A binder for this site on a BlaI/MecI/CopY family transcriptional regulator from Thalassobacter had a mixed surface to complement. Aromatic and aliphatic side chains lay exposed on helices, close to a lysine and to arginines on a strand and a loop, so nonpolar surface had to be covered without stranding the charges beside it.

The target sequence was: MPTAAKLRALLKAMEEDLGFTDWPEHSKDIYYALQLLSEDGQHASLAELKKHKLTAEIAYPTLFRGLQKLIEEGKIRRVGTARSGLYEVVGDSSSD

The starting binder was a nanobody of 112 residues: EVQLVESGGGLVQAGGSLRLSCVASGIDIEGDAMAWYRQPPGNERDWVATILEDDIEYADSVKGRFTVSRDNAKNTLYLQMNSLEPEDTATYYCWDYLFNIWGQGTLVTVSS

Structure prediction before any mutation:
Amino acid sequence: MPTAAKLRALLKAMEEDLGFTDWPEHSKDIYYALQLLSEDGQHASLAELKKHKLTAEIAYPTLFRGLQKLIEEGKIRRVGTARSGLYEVVGDSSSD
Amino acid sequence: EVQLVESGGGLVQAGGSLRLSCVASGIDIEGDAMAWYRQPPGNERDWVATILEDDIEYADSVKGRFTVSRDNAKNTLYLQMNSLEPEDTATYYCWDYLFNIWGQGTLVTVSS
Repeated sequence: MPTAAKLRALLKAMEEDLGFTDWPEHSKDIYYALQLLSEDGQHASLAELKKHKLTAEIAYPTLFRGLQKLIEEGKIRRVGTARSGLYEVVGDSSSD
Repeated sequence: EVQLVESGGGLVQAGGSLRLSCVASGIDIEGDAMAWYRQPPGNERDWVATILEDDIEYADSVKGRFTVSRDNAKNTLYLQMNSLEPEDTATYYCWDYLFNIWGQGTLVTVSS
């Protein structure tokens, strides 16, 4: 069972590898919520994201800015050619 | 072409009410995340409210006084503004998240 200290150090290292150094905490939480919502190979909707434990307390304007930053930085992308309102994590795969 | 057009602004005395409309064309707004923002004279644009499906969120400064609603048949978003205060004076903008488009704005002036 890893200690809380070891888990915190691991998270820090993972965030550096993801390129999240100096990112706002809300933007990172949006990314992590999208990863969790996508675990079964499903695409996440904005409505699901707003209800998720990691992101439910994030007000809509902050949520929208975080999503836009994640898209601009290539961490997530919108799904499909229609205005589906769905997101996927870039580089996320079913092997996860 | 996708367009949002706001209307309903004007001059109103403090304590009064106004209803703003945002008519969308070129898109169906049903189910979209949409928002109202406002820009007070000489200030930056401030968030007012967002609607997504049945979830509506308001800025603290307008909660209890402003109400958002959507009429899908008319492809129109509304902002009912009650108990208006001079601090509510601003140009009000409608915004659609999915298309990232803004309306031209409608000016609301609240006099004491």

Residues are numbered sequentially along each chain, not by an antibody convention. Every structure and outcome here was computed, and none came from an experiment. Each mutant carried two substitutions in the nanobody and was compared with the parent, the best design up to that point.

At the start, the nanobody's CDR2 gathered around the target's Tyr60, and framework residue Trp47 rested on the target's Pro61. Ala33 of CDR1 and Trp95 of CDR3 lay against the target's Phe64, and CDR3 extended toward its Arg78 and Arg83.

## Mutant 1: positions 55 and 97

The substitutions were Asp55 to Ala in CDR2 and Tyr97 to His in CDR3. Asp55 had hydrogen-bonded to the target's Tyr60 and lain against it. Tyr97 had contacted the target's Leu46, Phe64, Arg78 and Tyr87, with hydrogen bonds to the last two.

Predicted affinity decreased sharply, and no reliable binding mode emerged. Alanine's side chain cannot hydrogen-bond, and histidine is smaller and more polar than tyrosine, so either change could have been responsible.

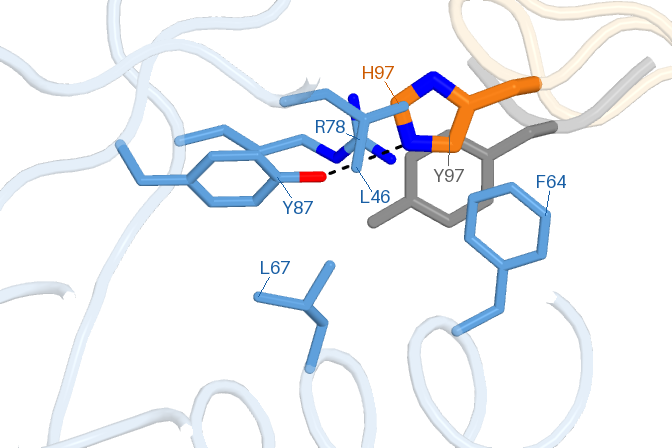
Tyr97 to His, with the old side chain gray, the new one orange, and the target's Leu46, Phe64, Arg78 and Tyr87 among the blue residues. Only one of the repeated predictions is pictured each time, with dashes for its possible hydrogen bonds; some don't hold up in repeat predictions, and the text doesn't count them.

## Mutant 2: positions 97 and 99

Tyr97 to Leu was paired with Phe99 to Leu. Both rings belonged to CDR3, the first reaching the target's Leu46, Phe64, Arg78 and Tyr87 and the second its Arg83.

This mutant was predicted to bind more weakly. Leu97 only grazed the target's Phe64, Leu99 only grazed its Ala82, and the nanobody's Thr50 lost contact with Phe64. Leucine probably lacked the reach of the rings, and it offered no hydrogen-bonding group.

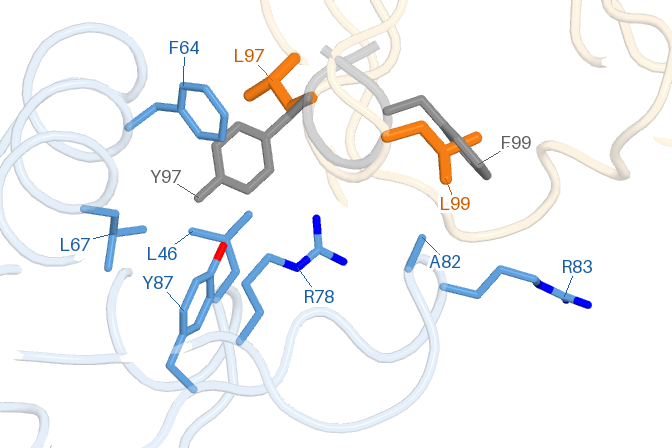
Tyr97 to Leu and Phe99 to Leu, near the target's Phe64, Arg78, Ala82 and Arg83.

## Mutant 3: positions 30 and 98

The next substitutions were Glu30 to Tyr in CDR1 and Leu98 to Tyr in CDR3. Glu30 had no lasting contact with the target, while Leu98 brushed the target's Arg78, Arg83 and Gly85.

Predicted affinity increased, and this mutant became the parent. Tyr98 settled against the target's Arg78 and Ala82, although Tyr97 no longer packed against its Tyr87. Tyr30 stayed clear of the interface. A flat ring suits an arginine side chain, but removing an acid at position 30 may also have mattered.

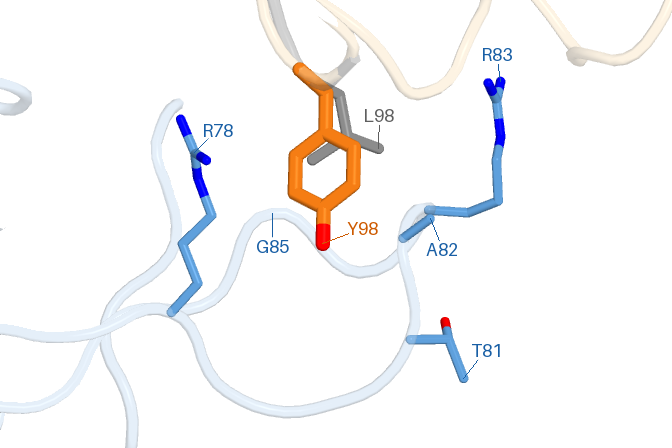
Leu98 to Tyr, beside the target's Arg78, Ala82, Arg83 and Gly85.

## Mutant 4: positions 52 and 57

Leu52 to Arg and Glu57 to Thr both altered CDR2. Leu52 had covered the target's Leu46, Ala47 and Tyr60. Glu57 had formed a salt bridge with the target's Lys50, contacted Ala59 and Tyr60, and hydrogen-bonded to the Tyr60 backbone.

The mutant was predicted to bind far more weakly and could not be placed with confidence. Putting a positive charge on a nonpolar patch while removing the partner of a nearby lysine plausibly did harm twice over.

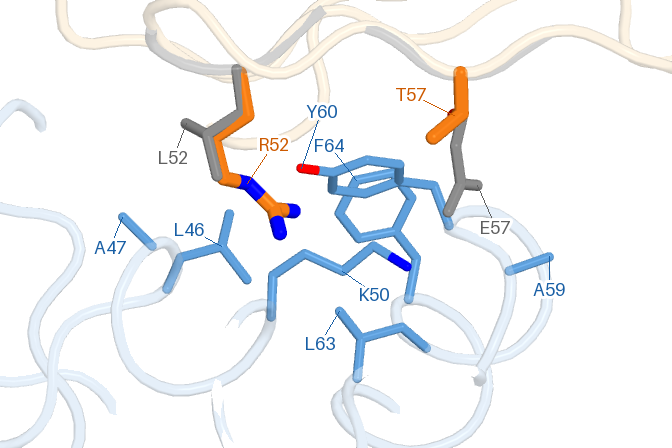
Leu52 to Arg and Glu57 to Thr, laid onto the parent's pose near the target's Leu46, Ala47, Lys50 and Tyr60.

## Mutant 5: positions 31 and 98

Gly31 to Tyr in CDR1 came with Tyr98 to Thr. Gly31 had lightly touched the target's Arg83, and Tyr98 had rested on its Arg78 and Ala82.

Predicted affinity was essentially unchanged, so the parent was kept. Tyr31 found no consistent partner, and Thr98 retained only Ala82. Unless the two effects cancelled, the ring at position 98 was dispensable, which cautions against crediting it alone for the earlier gain.

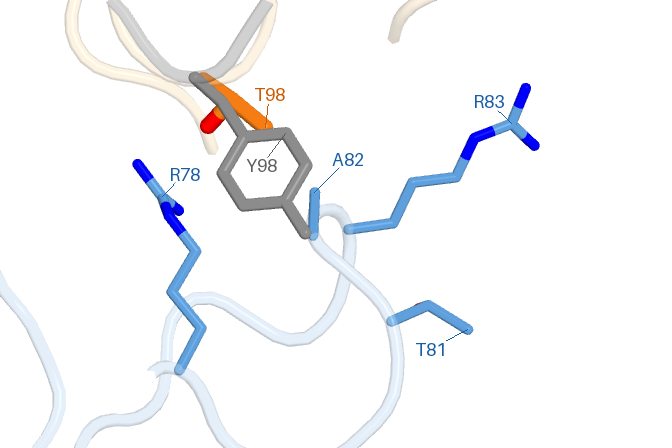
Tyr98 to Thr, near the target's Arg78, Thr81, Ala82 and Arg83.

## Mutant 6: positions 97 and 99

This mutant combined Tyr97 to Trp with Phe99 to Glu. In the parent, Tyr97 lay against the target's Leu46 and Phe64 and hydrogen-bonded to its Arg78 and Tyr87, while Phe99 contacted its Ala82.

Tighter binding was predicted, and both substitutions were carried forward. Trp97 spanned the target's Phe64, Leu67 and Arg78 and kept a hydrogen bond to Tyr87. Glu99 formed a salt bridge with the target's Arg83, which also gained a hydrogen bond to the backbone of the nanobody's Gly26. Tyr98 left the target's Arg78. The indole's broad surface and the new charge pair were both plausible contributors.

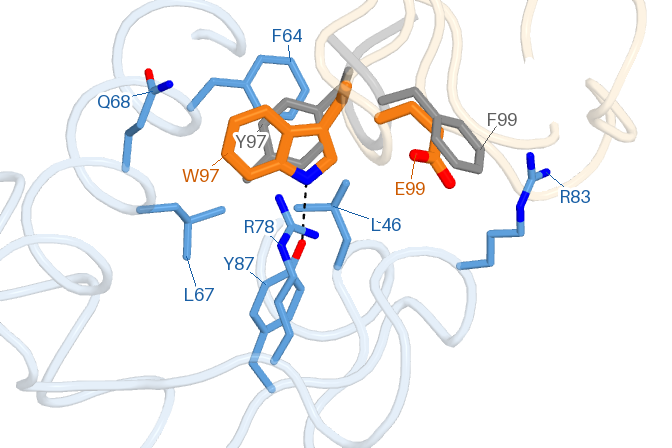
Tyr97 to Trp and Phe99 to Glu, with the target's Phe64, Leu67, Arg83 and Tyr87.

## Mutant 7: positions 57 and 98

Glu57 to Phe was made alongside Tyr98 to Met. Glu57 had engaged the target's Lys50 and Tyr60, and Tyr98 now touched its Leu46, Ala82 and Gly85.

A large decrease in predicted affinity followed. Phe57 lay against the target's Lys50 and Tyr60 without the salt bridge or backbone hydrogen bond, and Met98 reached only Gly85. The nanobody's Asp55 lost its hold on Tyr60, though Trp47 gained contact there. Since position 98 had tolerated threonine, the missing carboxylate was the likelier cause.

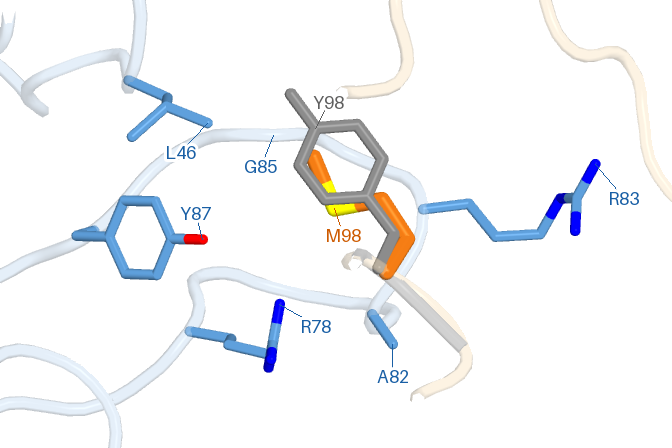
Tyr98 to Met, near the target's Leu46, Ala82 and Gly85.

## Mutant 8: positions 32 and 56

Asp32 to Gly in CDR1 accompanied Ile56 to Thr in CDR2. Neither original residue made persistent contact with the target.

The mutant was predicted to bind more tightly and became the parent. The new residues also stayed off the target, but other contacts shifted. The nanobody's Asp96 formed a salt bridge with the target's Arg83, and Glu57 regained the target's Ala59. Glu99 and Gly26 lost their bonds to Arg83, and Tyr98 left the target's Gly85. Altered loop conformation may have been responsible, but the contacts did not establish this.

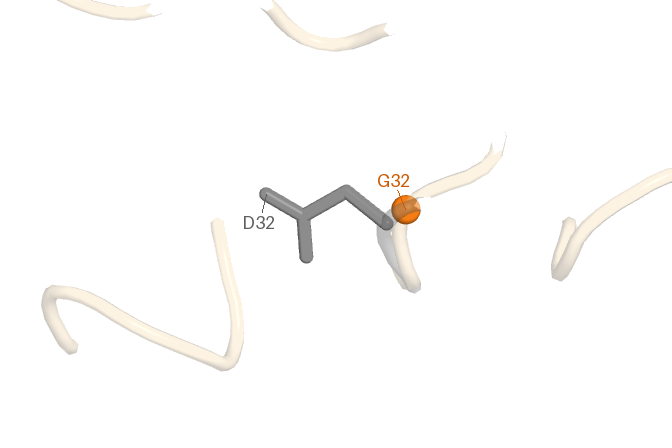
Asp32 to Gly, with no target residue near enough to be drawn.

## Mutant 9: positions 53 and 98

The substitutions were Glu53 to Gln in CDR2 and Tyr98 to Trp. Glu53 had skimmed the target's Ala47, and Tyr98 had lain against its Ala82 and Arg83.

Predicted affinity decreased. Gln53 still skimmed Ala47, while Trp98 spread over the target's Arg78, Ala82, Arg83, Gly85 and Tyr87 and made a backbone hydrogen bond to Arg78. Trp97 also reached the target's Gln68. These added contacts left the decrease unexplained: a larger interface need not be a better one.

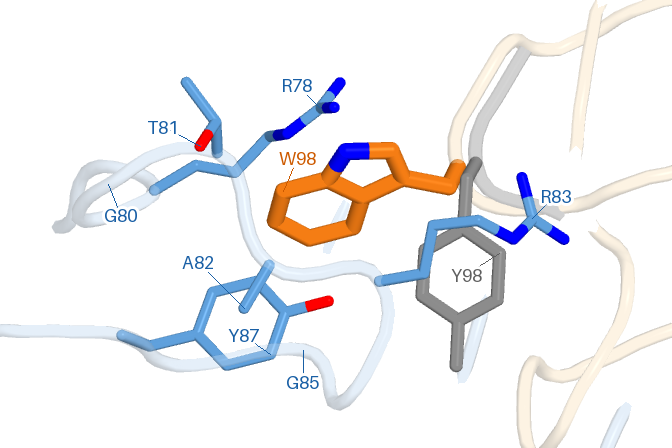
Tyr98 to Trp, among the target's Arg78, Ala82, Arg83, Gly85 and Tyr87.

## Mutant 10: positions 53 and 55

Glu53 to Pro was combined with Asp55 to Tyr. Glu53 sat at the fringe of the target's Ala47, and Asp55 hydrogen-bonded to its Tyr60.

Much weaker binding was predicted, with no dependable arrangement of the two proteins. Proline may have distorted CDR2, and tyrosine was a poor stand-in for a compact carboxylate.

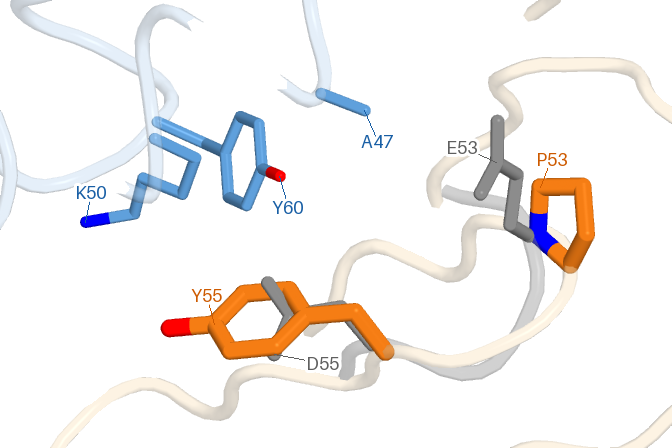
Glu53 to Pro and Asp55 to Tyr, near the target's Ala47, Lys50 and Tyr60.

## Mutant 11: positions 53 and 96

Here Glu53 to Tyr joined Asp96 to Asn in CDR3. Glu53 had made slight contact with the target's Ala47, and Asp96 had paired with its Arg83.

Predicted affinity decreased steeply. Tyr53 lay against Ala47, but Asn96 disengaged and the nanobody's Ile27 lost its contact with Arg83. Trp97 and Tyr98 gained the target's Gln68 and Gly85, respectively. Asparagine keeps the shape of aspartate without its charge, so the broken salt bridge probably contributed.

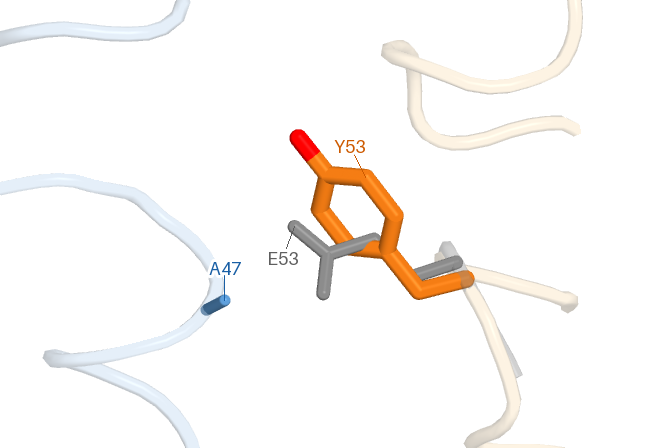
Glu53 to Tyr, beside the target's Ala47.

## Mutant 12: positions 55 and 99

Asp55 to Glu was paired with Glu99 to Ser. Asp55 had hydrogen-bonded to the target's Tyr60, whereas Glu99 by now only brushed its Arg83.

The mutant was predicted to bind more weakly. Glu55 grazed Tyr60 without a hydrogen bond, Ser99 lay off the target, and Tyr98 added the target's Gly85. Because position 55 kept its charge, the lost bond suggested that side-chain length mattered there.

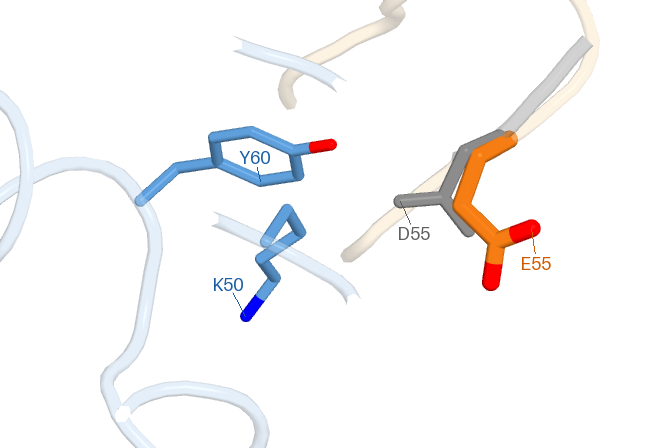
Asp55 to Glu, near the target's Lys50 and Tyr60.

## Mutant 13: positions 57 and 99

The substitutions were Glu57 to Asn and Glu99 to Arg. Glu57 had contacted the target's Lys50, Ala59 and Tyr60, and Glu99 had lain at the edge of its Arg83.

Predicted affinity decreased greatly. Asn57 kept only its packing against Tyr60, and Arg99 found no partner. Tyr98 gained the target's Thr81 and Arg78, including a backbone hydrogen bond to the latter. The shorter, neutral asparagine could not form the salt bridge, and Arg83 may have repelled the new arginine.

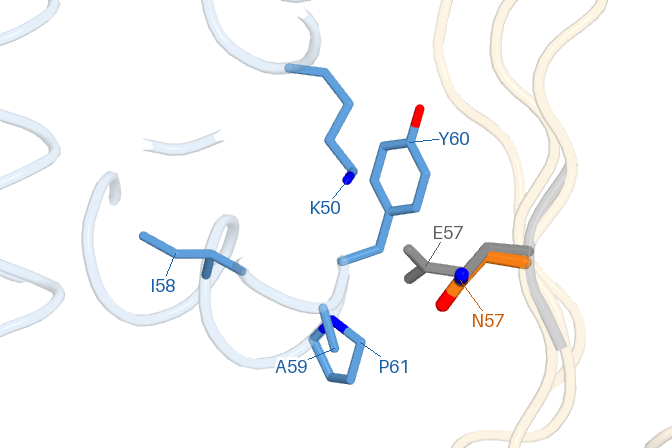
Glu57 to Asn, near the target's Lys50, Ala59 and Tyr60.

## Mutant 14: positions 50 and 98

Thr50 to Gly in CDR2 came with Tyr98 to Lys. Thr50 had supported the target's Tyr60, and Tyr98 had covered its Ala82 and Arg83.

This mutant was predicted to bind far more weakly. Gly50 scarcely reached Tyr60, and Lys98 kept only Arg83. Although the nanobody's Trp47 gained Tyr60, its Asp55, Leu52 and Ile27 stopped packing against the target's Tyr60, Ala47 and Arg83, respectively. A cavity beside Tyr60 and a positive charge beside Arg83 were both plausible penalties.

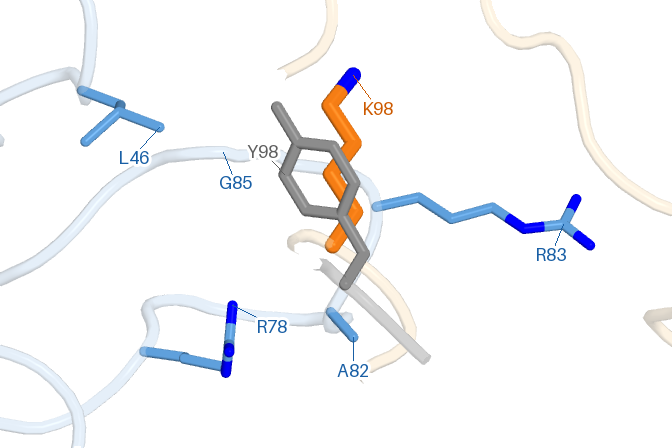
Tyr98 to Lys, near the target's Arg78, Ala82 and Arg83.

## Mutant 15: positions 52 and 96

Leu52 to Ile was combined with Asp96 to Lys. Leu52 had contacted the target's Leu46, Ala47 and Tyr60, and Asp96 had formed the salt bridge to its Arg83.

Again the decrease in predicted affinity was large. Ile52 lost Ala47, Asp55 stopped packing against Tyr60, and Lys96 lay off the target. The target's Arg83 parted from Ile27 and Tyr98 and paired with the nanobody's Asp28 instead, while Trp97 gained the target's Gln68 and Tyr98 its Arg78. Charge reversal was the more drastic change, though isoleucine's different branching may also have fitted poorly.

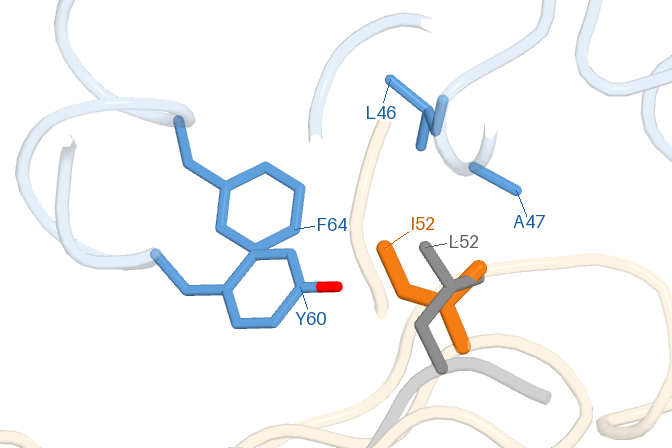
Leu52 to Ile, with the target's Leu46, Ala47 and Tyr60.

## Mutant 16: positions 53 and 96

Glu53 to Ser accompanied Asp96 to Asn. The original residues had brushed the target's Ala47 and paired with its Arg83, respectively.

Weaker binding was predicted. Neither new residue held a contact, Tyr98 exchanged the target's Arg83 for Gly85, and Trp97 reached its Gln68. The lost salt bridge was again a likely cost. This mutant differed from mutant 11 only at position 53 and suffered less, so serine appeared better tolerated there than tyrosine.

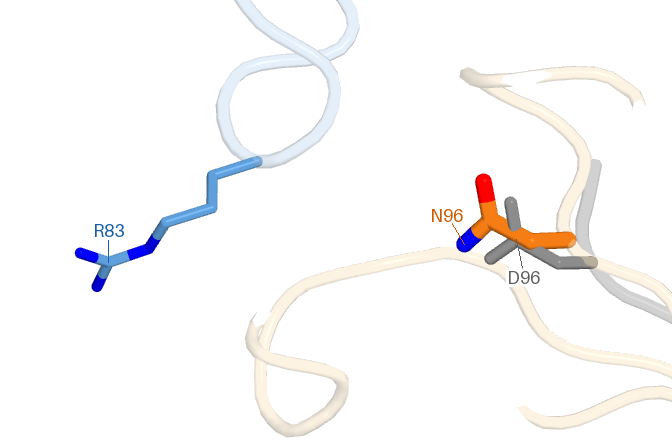
Asp96 to Asn, beside the target's Arg83.

## The best design and what the target favored

Mutant 8 was the best overall and was predicted to bind far more tightly than the starting nanobody, with a confidently modelled interface. It carried Glu30 to Tyr, Asp32 to Gly, Ile56 to Thr, Tyr97 to Trp, Leu98 to Tyr and Phe99 to Glu.

Its sequence was: EVQLVESGGGLVQAGGSLRLSCVASGIDIYGGAMAWYRQPPGNERDWVATILEDDTEYADSVKGRFTVSRDNAKNTLYLQMNSLEPEDTATYYCWDWYENIWGQGTLVTVSS

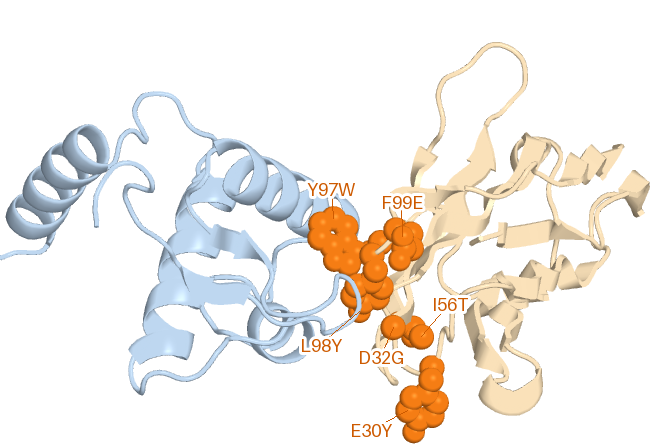
The final complex, with the target pale blue, the binder pale orange, and side chains that differ from the start as orange spheres.

Because substitutions came in pairs, preferences at single positions remained inferences. Around the target's Tyr60, the predictions favored the original CDR2 residues: Thr50 for packing, Leu52 for the nonpolar patch, a short acid at 55 for the hydrogen bond, and a longer acid at 57 to reach the target's Lys50. Every mutant that changed one of these had lower predicted affinity.

At the target's Phe64, which the nanobody's Ala33 and Trp95 flanked, the predictions favored a large aromatic hydrogen-bond donor at position 97, with tryptophan reaching the target's Leu67 and Tyr87. At the target's Arg83 they favored an acid, supplied in the best design by Asp96, with Ile27 and Tyr98 packed alongside. They argued against positive charges at 52, 96, 98 and 99, against tyrosine in place of Glu53, and against trading the acids at 55, 57 and 96 for extra bulk or neutral side chains.